Designing a minibinder against an archaeal UspA domain-containing protein

The surface covered by the binder consisted of an exposed strand, the loops at either end of it and a neighbouring helical stretch. It belonged to the target, a UspA domain-containing protein from a Thermoprotei archaeon. All structures and binding effects described here were predicted by computer, and none was measured.

Target sequence: MRILTVVSESSSKSIKLAVELAKLTRGSLVFMYVLRRGVVRGRRVCIDALVPAEEGIQVHAPFSGLFKRLTVAAFEKLEECLALAREEGVEAKVVVCEGEYAPTVAEEARKGYDLVVLSYVKLDKPLREVLERITAPALLVKEAYPD

Starting sequence of the 94-residue minibinder: SNSKDIKASLEEDKDGNTYTVTVTDNGKETTLTVKKENLDKEVNVFYKKGVLYYYNLTKKGDKTVIDILIERKDGTSAEIEIDVKKPDKYKVKQ

A model of the two together, with the target as the first chain:
Amino acid sequence: MRILTVVSESSSKSIKLAVELAKLTRGSLVFMYVLRRGVVRGRRVCIDALVPAEEGIQVHAPFSGLFKRLTVAAFEKLEECLALAREEGVEAKVVVCEGEYAPTVAEEARKGYDLVVLSYVKLDKPLREVLERITAPALLVKEAYPD
Amino acid sequence: SNSKDIKASLEEDKDGNTYTVTVTDNGKETTLTVKKENLDKEVNVFYKKGVLYYYNLTKKGDKTVIDILIERKDGTSAEIEIDVKKPDKYKVKQ
């Protein structure tokens, strides 16, 4: 089973479930992070990250300066995801994207995934738009509210 | 001990195609690479162990520089600018 897991800073249960499902199905994971803030309308860029065997995440982004808004918190979450997958013996890759949330997730989801794992704290318009656009099965995982 | 010393050095690869910057920050050594052909074409992001490096090769007036922004886990940052023709006189701002 090839699983796309859309990751945000609040993702926790969704990551654990996705790794467990990939392990049980002898599948693989792609962890996707979407940078939404400051995005130029209609622009969509996705970069496969290079993940050295033991540590570090490298992204070579186009000069437009779009990826300079990735944060330590985003990469900490991605490193947590990779560490869990590695600990469970699951093959995993990272894709980092910049773009409007729903079209960006939907375009990646068309790349032959058997399942798309989506986490949320509150149902919102971008999440509903993802669900309207994707044809792959989706697993929705509610994360805890911060309060 | 609380050392905030930043040191940087620049080397070229054997074929002259790549700059390799070695950054030492509080005793931690990290290497960052950039291809000369990617002048003004890429912004590079490297994350390792709670530290994030943004770096690029760019032209500023008559100079070609490597600009490096370090963002640390504690929320502090540092900026390094290396003139590729005078790399021993790099500038640091914290």

At the start, the binder's fourth strand paired with the target's strand, making backbone hydrogen bonds to Ile57, Val59 and Ala61. Its fifth strand reached the target's Lys68, Val72 and Phe75. Each candidate was made from the working design, the best so far, and compared with it. All mutations were in the binder.

Candidate 1. The prediction placed N44L + Y47W + Y55H far below the starting design. Leu44 rested against the target's His60 but could not keep the hydrogen bond of Asn44, and His55 lost the bond that Tyr55 had made to the target's Gln58. Trp47 retained its predecessor's hydrogen bonds and added contact with the target's Val72. The lost polar contacts may have outweighed such gains.

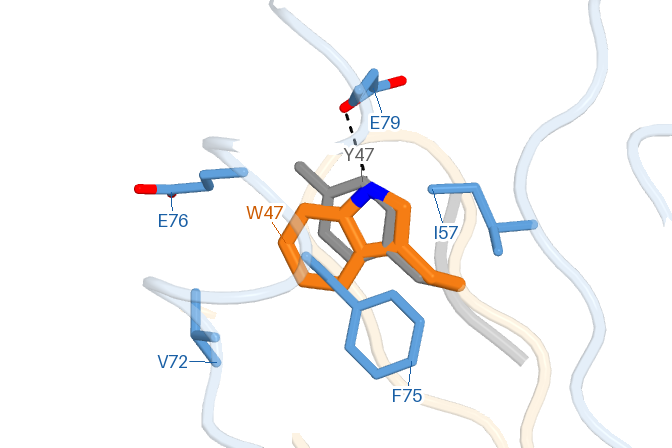
Y47W is shown with Ile57, Val72, Phe75, Glu76 and Glu79, with the old side chain gray, the new one orange and target residues blue. Throughout, dashed lines are the polar contacts of just the one model drawn; the text goes by what most predictions agree on, which may be fewer bonds.

Candidate 2. Y47L + K73M was expected to weaken binding greatly. Tyr47 had lain against the target's Phe75 and Glu76 and hydrogen-bonded to Glu79, while the binder's Lys73 had only grazed Glu76. Leucine lacks both ring and hydroxyl, making it the likelier cause, but no reliable complex emerged to confirm this.

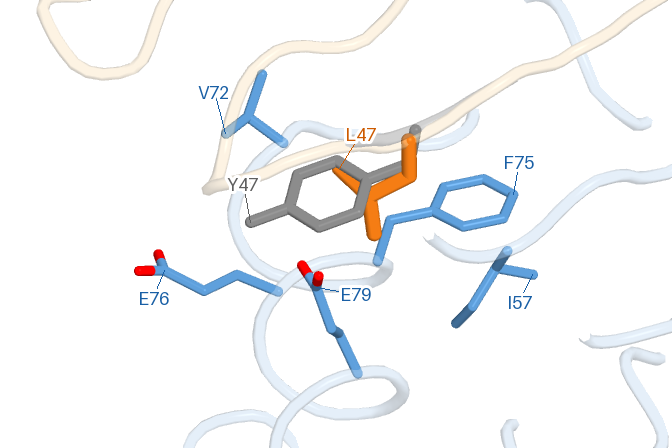
Y47L is shown with the target's Ile57, Phe75, Glu76 and Glu79.

Candidate 3. With D40L + V43L, predicted affinity improved. Val43 had touched the target's Phe63, whereas the longer Leu43 reached Phe67 and Lys68, keeping the backbone bond to Ala61. The binder's Glu42 and Asn56 also gained contacts with His60 and Phe63, respectively. Position 40 hardly met the target before or after, so better nonpolar packing at 43 was a plausible explanation. This became the working design.

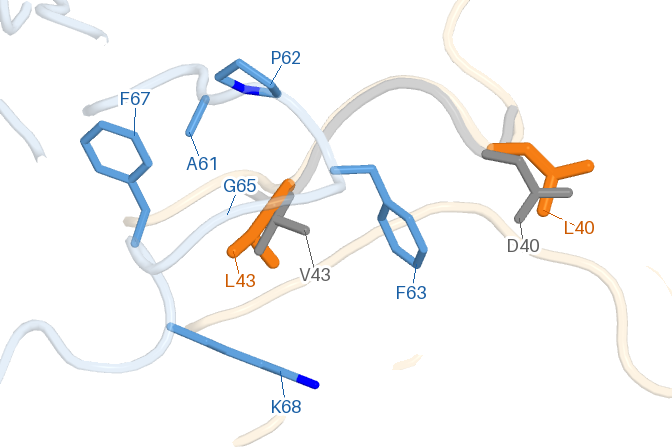
V43L + D40L is shown with the target's Ala61, Phe63, Phe67 and Lys68.

Candidate 4. The L43I + F46W + Y55Q variant was predicted to lose much of its affinity. It changed the leucine beside the target's Phe67, enlarged the ring lying over Gly56, Ile57 and Gln58, and replaced the tyrosine bonded to Gln58. With no trustworthy placement of the binder, these effects could not be separated.

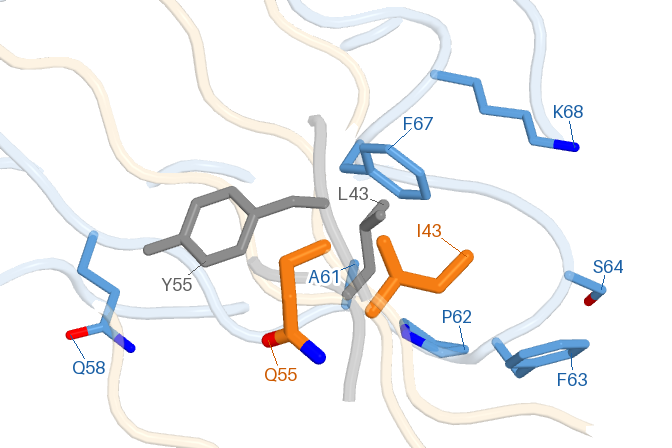
L43I + Y55Q is shown with the target's Gln58, Ala61, Phe67 and Lys68.

Candidate 5. Modelling put E42R + N44T + N56A far behind the working design. The binder's Glu42 and Asn44 had both engaged the target's His60, and Asn56 had touched Phe63. Reversing a charge and shortening two side chains may have undone these contacts, although the new arrangement was too uncertain to read.

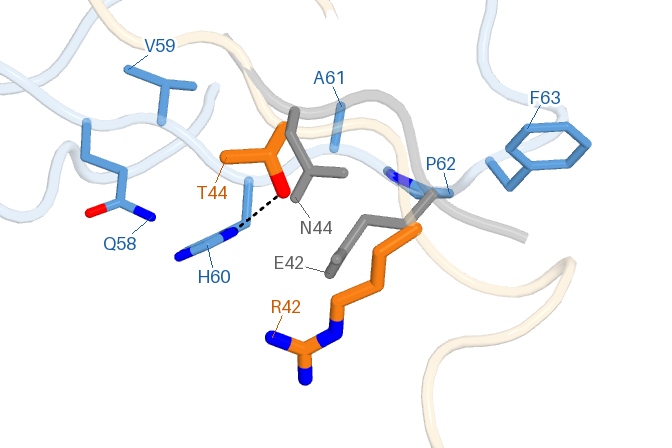
N44T + E42R is shown with the target's Val59, His60 and Ala61.

Candidate 6. L43F + F46K was expected to bind much more weakly. Phe43 kept the same partners as leucine. Lys46 formed a salt bridge with the target's Glu55 but gave up Gly56 and Ile57, while the binder's Val45 and Tyr47 lost hydrogen bonds to Gln58 and Glu79. The bulkier residue at 43 may have fitted poorly, but the contacts did not establish that.

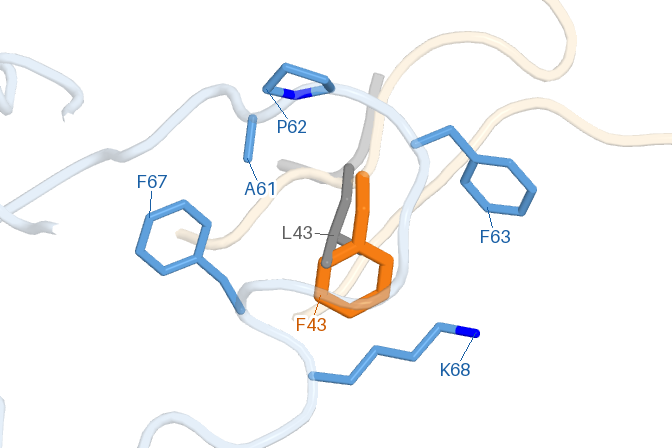
L43F is shown with the target's Ala61, Phe67 and Lys68.

Candidate 7. For F46I + G50A + Y54M, computed affinity fell sharply. Phe46 had covered the target's strand, Gly50 had skimmed Val72, and Tyr54 had hydrogen-bonded to the backbone of the target's Lys68 and Leu70. Methionine's side chain cannot donate such bonds, a possible cause, though no dependable structure was obtained.

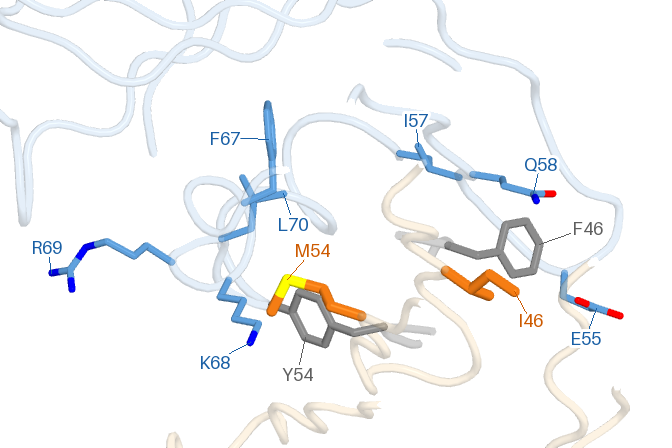
Y54M + F46I is shown with the target's Ile57, Gln58, Lys68 and Leu70.

Candidate 8. The S9T + Y54K + T58V variant was predicted to gain affinity. Like tyrosine, Lys54 bonded to the backbone of the target's Lys68 and Leu70, its amino group being a natural partner for carbonyl oxygens. Val58 added a nonpolar contact with the target's Phe63 that threonine had not made, while position 9 stayed out of the interface. Either Lys54 or Val58 could have contributed, and all three mutations were carried into the working design.

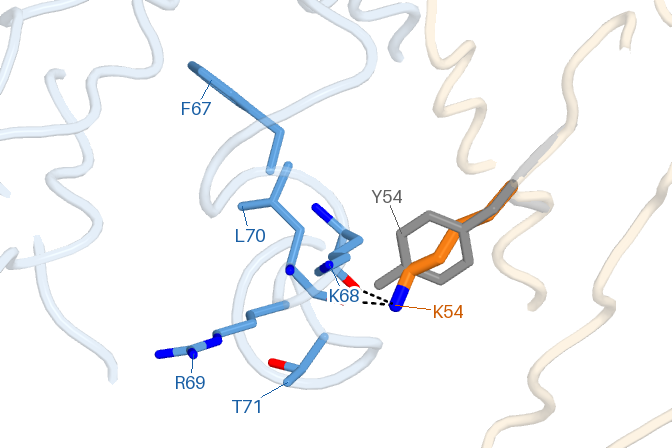
Y54K is shown with the target's Phe67, Lys68 and Leu70.

Candidate 9. The calculation ranked L43I + V45E + L52Q far below the working design. The binder's Val45 had nestled against the target's Leu70 and Phe75, and Leu52 against Thr71, Val72 and Phe75. No convincing complex was found, perhaps because burying charged or polar groups on this greasy patch would strip them of water without compensation.

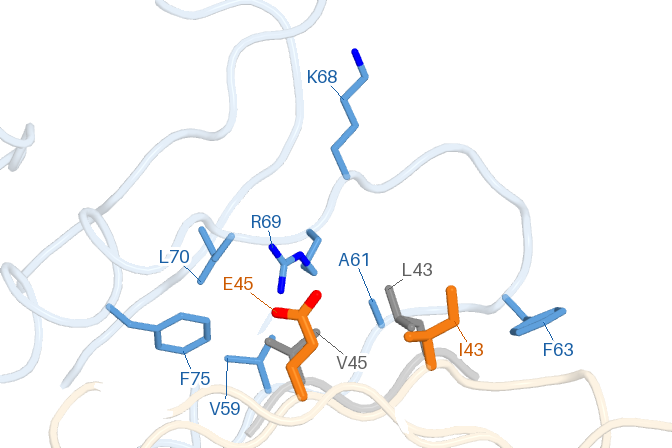
V45E + L43I is shown with the target's Val59, Ala61, Leu70 and Phe75.

Candidate 10. L40E + F46S + N56Y was expected to leave binding about as it was. Ser46 only brushed the strand that phenylalanine had covered, and the hydrogen bonds from the binder's Val45 to Gln58 and Tyr47 to Glu79 disappeared. Possibly in compensation, Tyr56 reached the target's Lys68 as well as Phe63, and the binder's Lys49 bonded to Glu55. Position 40 remained peripheral. The mutations were not kept.

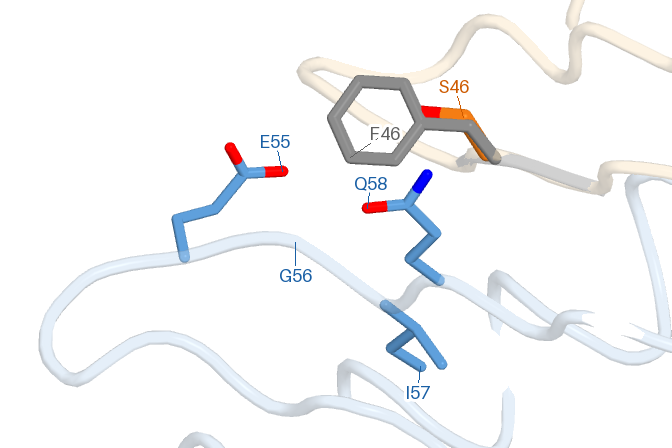
F46S is shown with the target's Gly56, Ile57 and Gln58.

Candidate 11. With F46I + K49Y, modelled affinity worsened. Ile46 touched only the target's Gln58, and Tyr49 leaned on Glu55, where lysine had just grazed Glu79. The binder's Val45 and Tyr55 lost their hydrogen bonds to Gln58, and Tyr47 lost its bond to Glu79. The new ring apparently did too little to offset these losses.

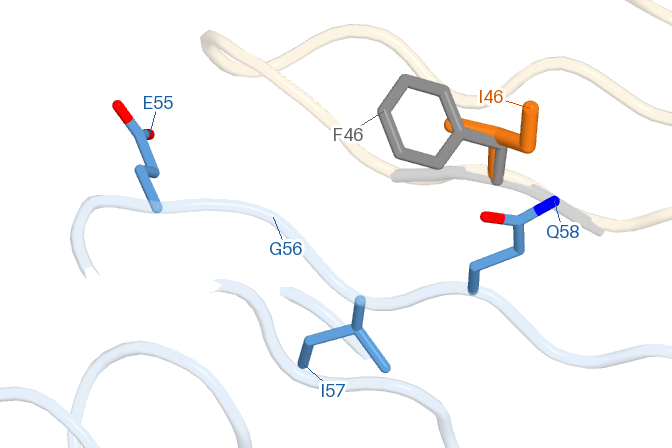
F46I is shown with the target's Gly56, Ile57 and Gln58.

Candidate 12. The L40D + F46K + K54Y variant was predicted to suffer a large loss of affinity. Asp40 remained marginal, and Lys46 again traded coverage of the target's strand for a salt bridge to Glu55, with the same hydrogen bonds lost as in candidate 6. The restored Tyr54 bonded to the target's Lys68 but not Leu70, and the binder's Leu43 shifted from Phe67 to Phe63. Several small losses may have accumulated.

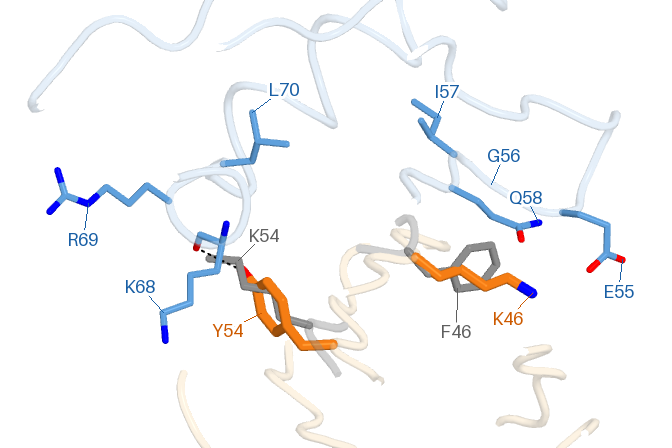
F46K + K54Y is shown with the target's Glu55, Gln58, Lys68 and Leu70.

Candidate 13. The prediction set Y47V + K48T well below the working design. Val47 kept the backbone pairing but lost contact with the target's Glu76 and the hydrogen bond to Glu79. Thr48 gained a bond to Glu55, which lysine had scarcely reached. Farther away, the binder's Lys41 and Val58 both let go of Phe63, suggesting a change in how the whole binder sat.

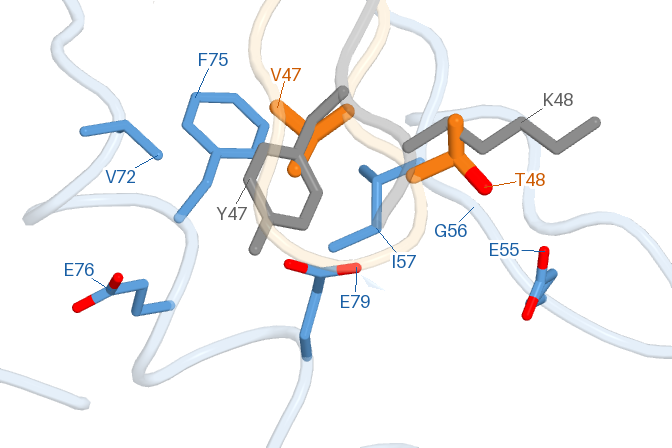
Y47V + K48T is shown with the target's Glu55, Phe75, Glu76 and Glu79.

Candidate 14. L43I + V45L + F46K was expected to bind about as well as the working design. Ile43 exchanged the target's Phe67 for side-chain contacts with Ala61 and Phe63. Leu45 kept Leu70 and Phe75 and added packing against Val59, perhaps offsetting lost hydrogen bonds to Gln58 and Glu79. Lys46 again paired with the target's Glu55. Thus neither Ile43 nor Lys46 was harmful enough to spoil every combination. The working design stayed unchanged.

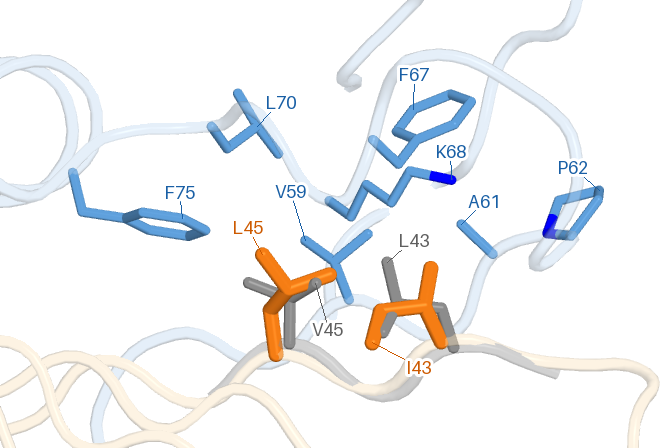
L43I + V45L is shown with the target's Val59, Ala61, Leu70 and Phe75.

Candidate 15. For L52E + K73A, predicted affinity dropped steeply. The mutations put a charge where Leu52 had met the target's Val72 and Phe75, and removed the lysine that by now formed a salt bridge with Glu76. Both were plausible causes, and the binder could not be placed with confidence.

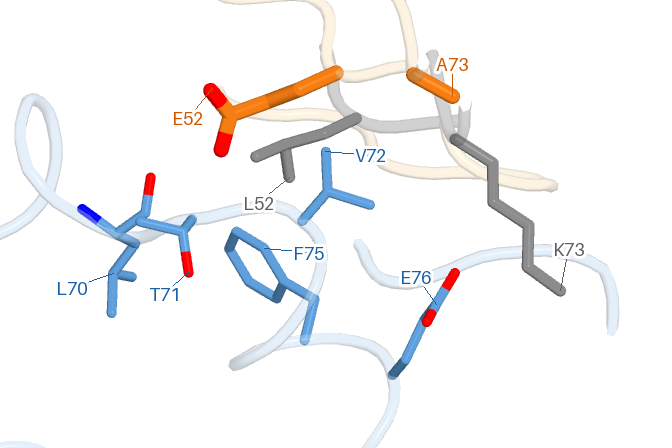
L52E + K73A is shown with the target's Val72, Phe75 and Glu76.

The best design was candidate 8, carrying S9T + D40L + V43L + Y54K + T58V. It had a confidently modelled interface and was predicted to bind far better than the starting design.

Final sequence: SNSKDIKATLEEDKDGNTYTVTVTDNGKETTLTVKKENLLKELNVFYKKGVLYKYNLVKKGDKTVIDILIERKDGTSAEIEIDVKKPDKYKVKQ

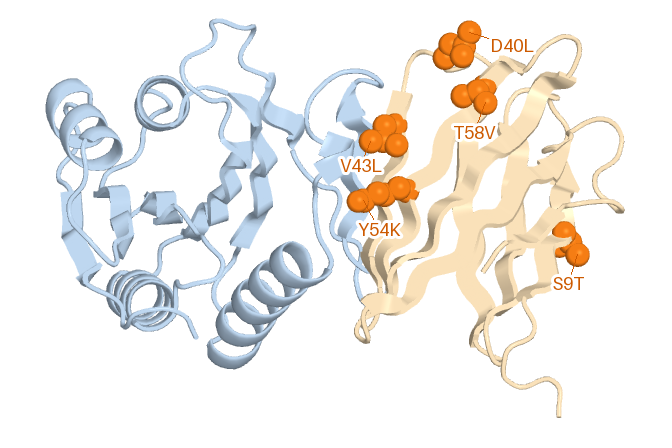
The final complex is shown with the target pale blue, the binder pale orange and side chains that differ from the start as orange spheres.

Because mutations always came in groups, preferences at single positions remained inferences. The predictions favored backbone pairing from binder positions 41, 43, 45 and 47, supported by nonpolar side chains: leucine at 43 against the target's Phe67 and Lys68, valine at 58 against Phe63, and valine or possibly leucine at 45 with leucine at 52 around Phe75. They also favored tyrosine at 47 against the target's helix, a hydrogen-bond donor such as lysine at 54, and retention of the binder's Asn44, Tyr55 and Lys73 for the target's His60, Gln58 and Glu76. Phenylalanine at 46 was the safest choice, though replaceable in some combinations. The changes to avoid were polar or charged residues at 45 and 52, smaller aliphatic residues at 47, and removal of the hydrogen-bonding group at 54.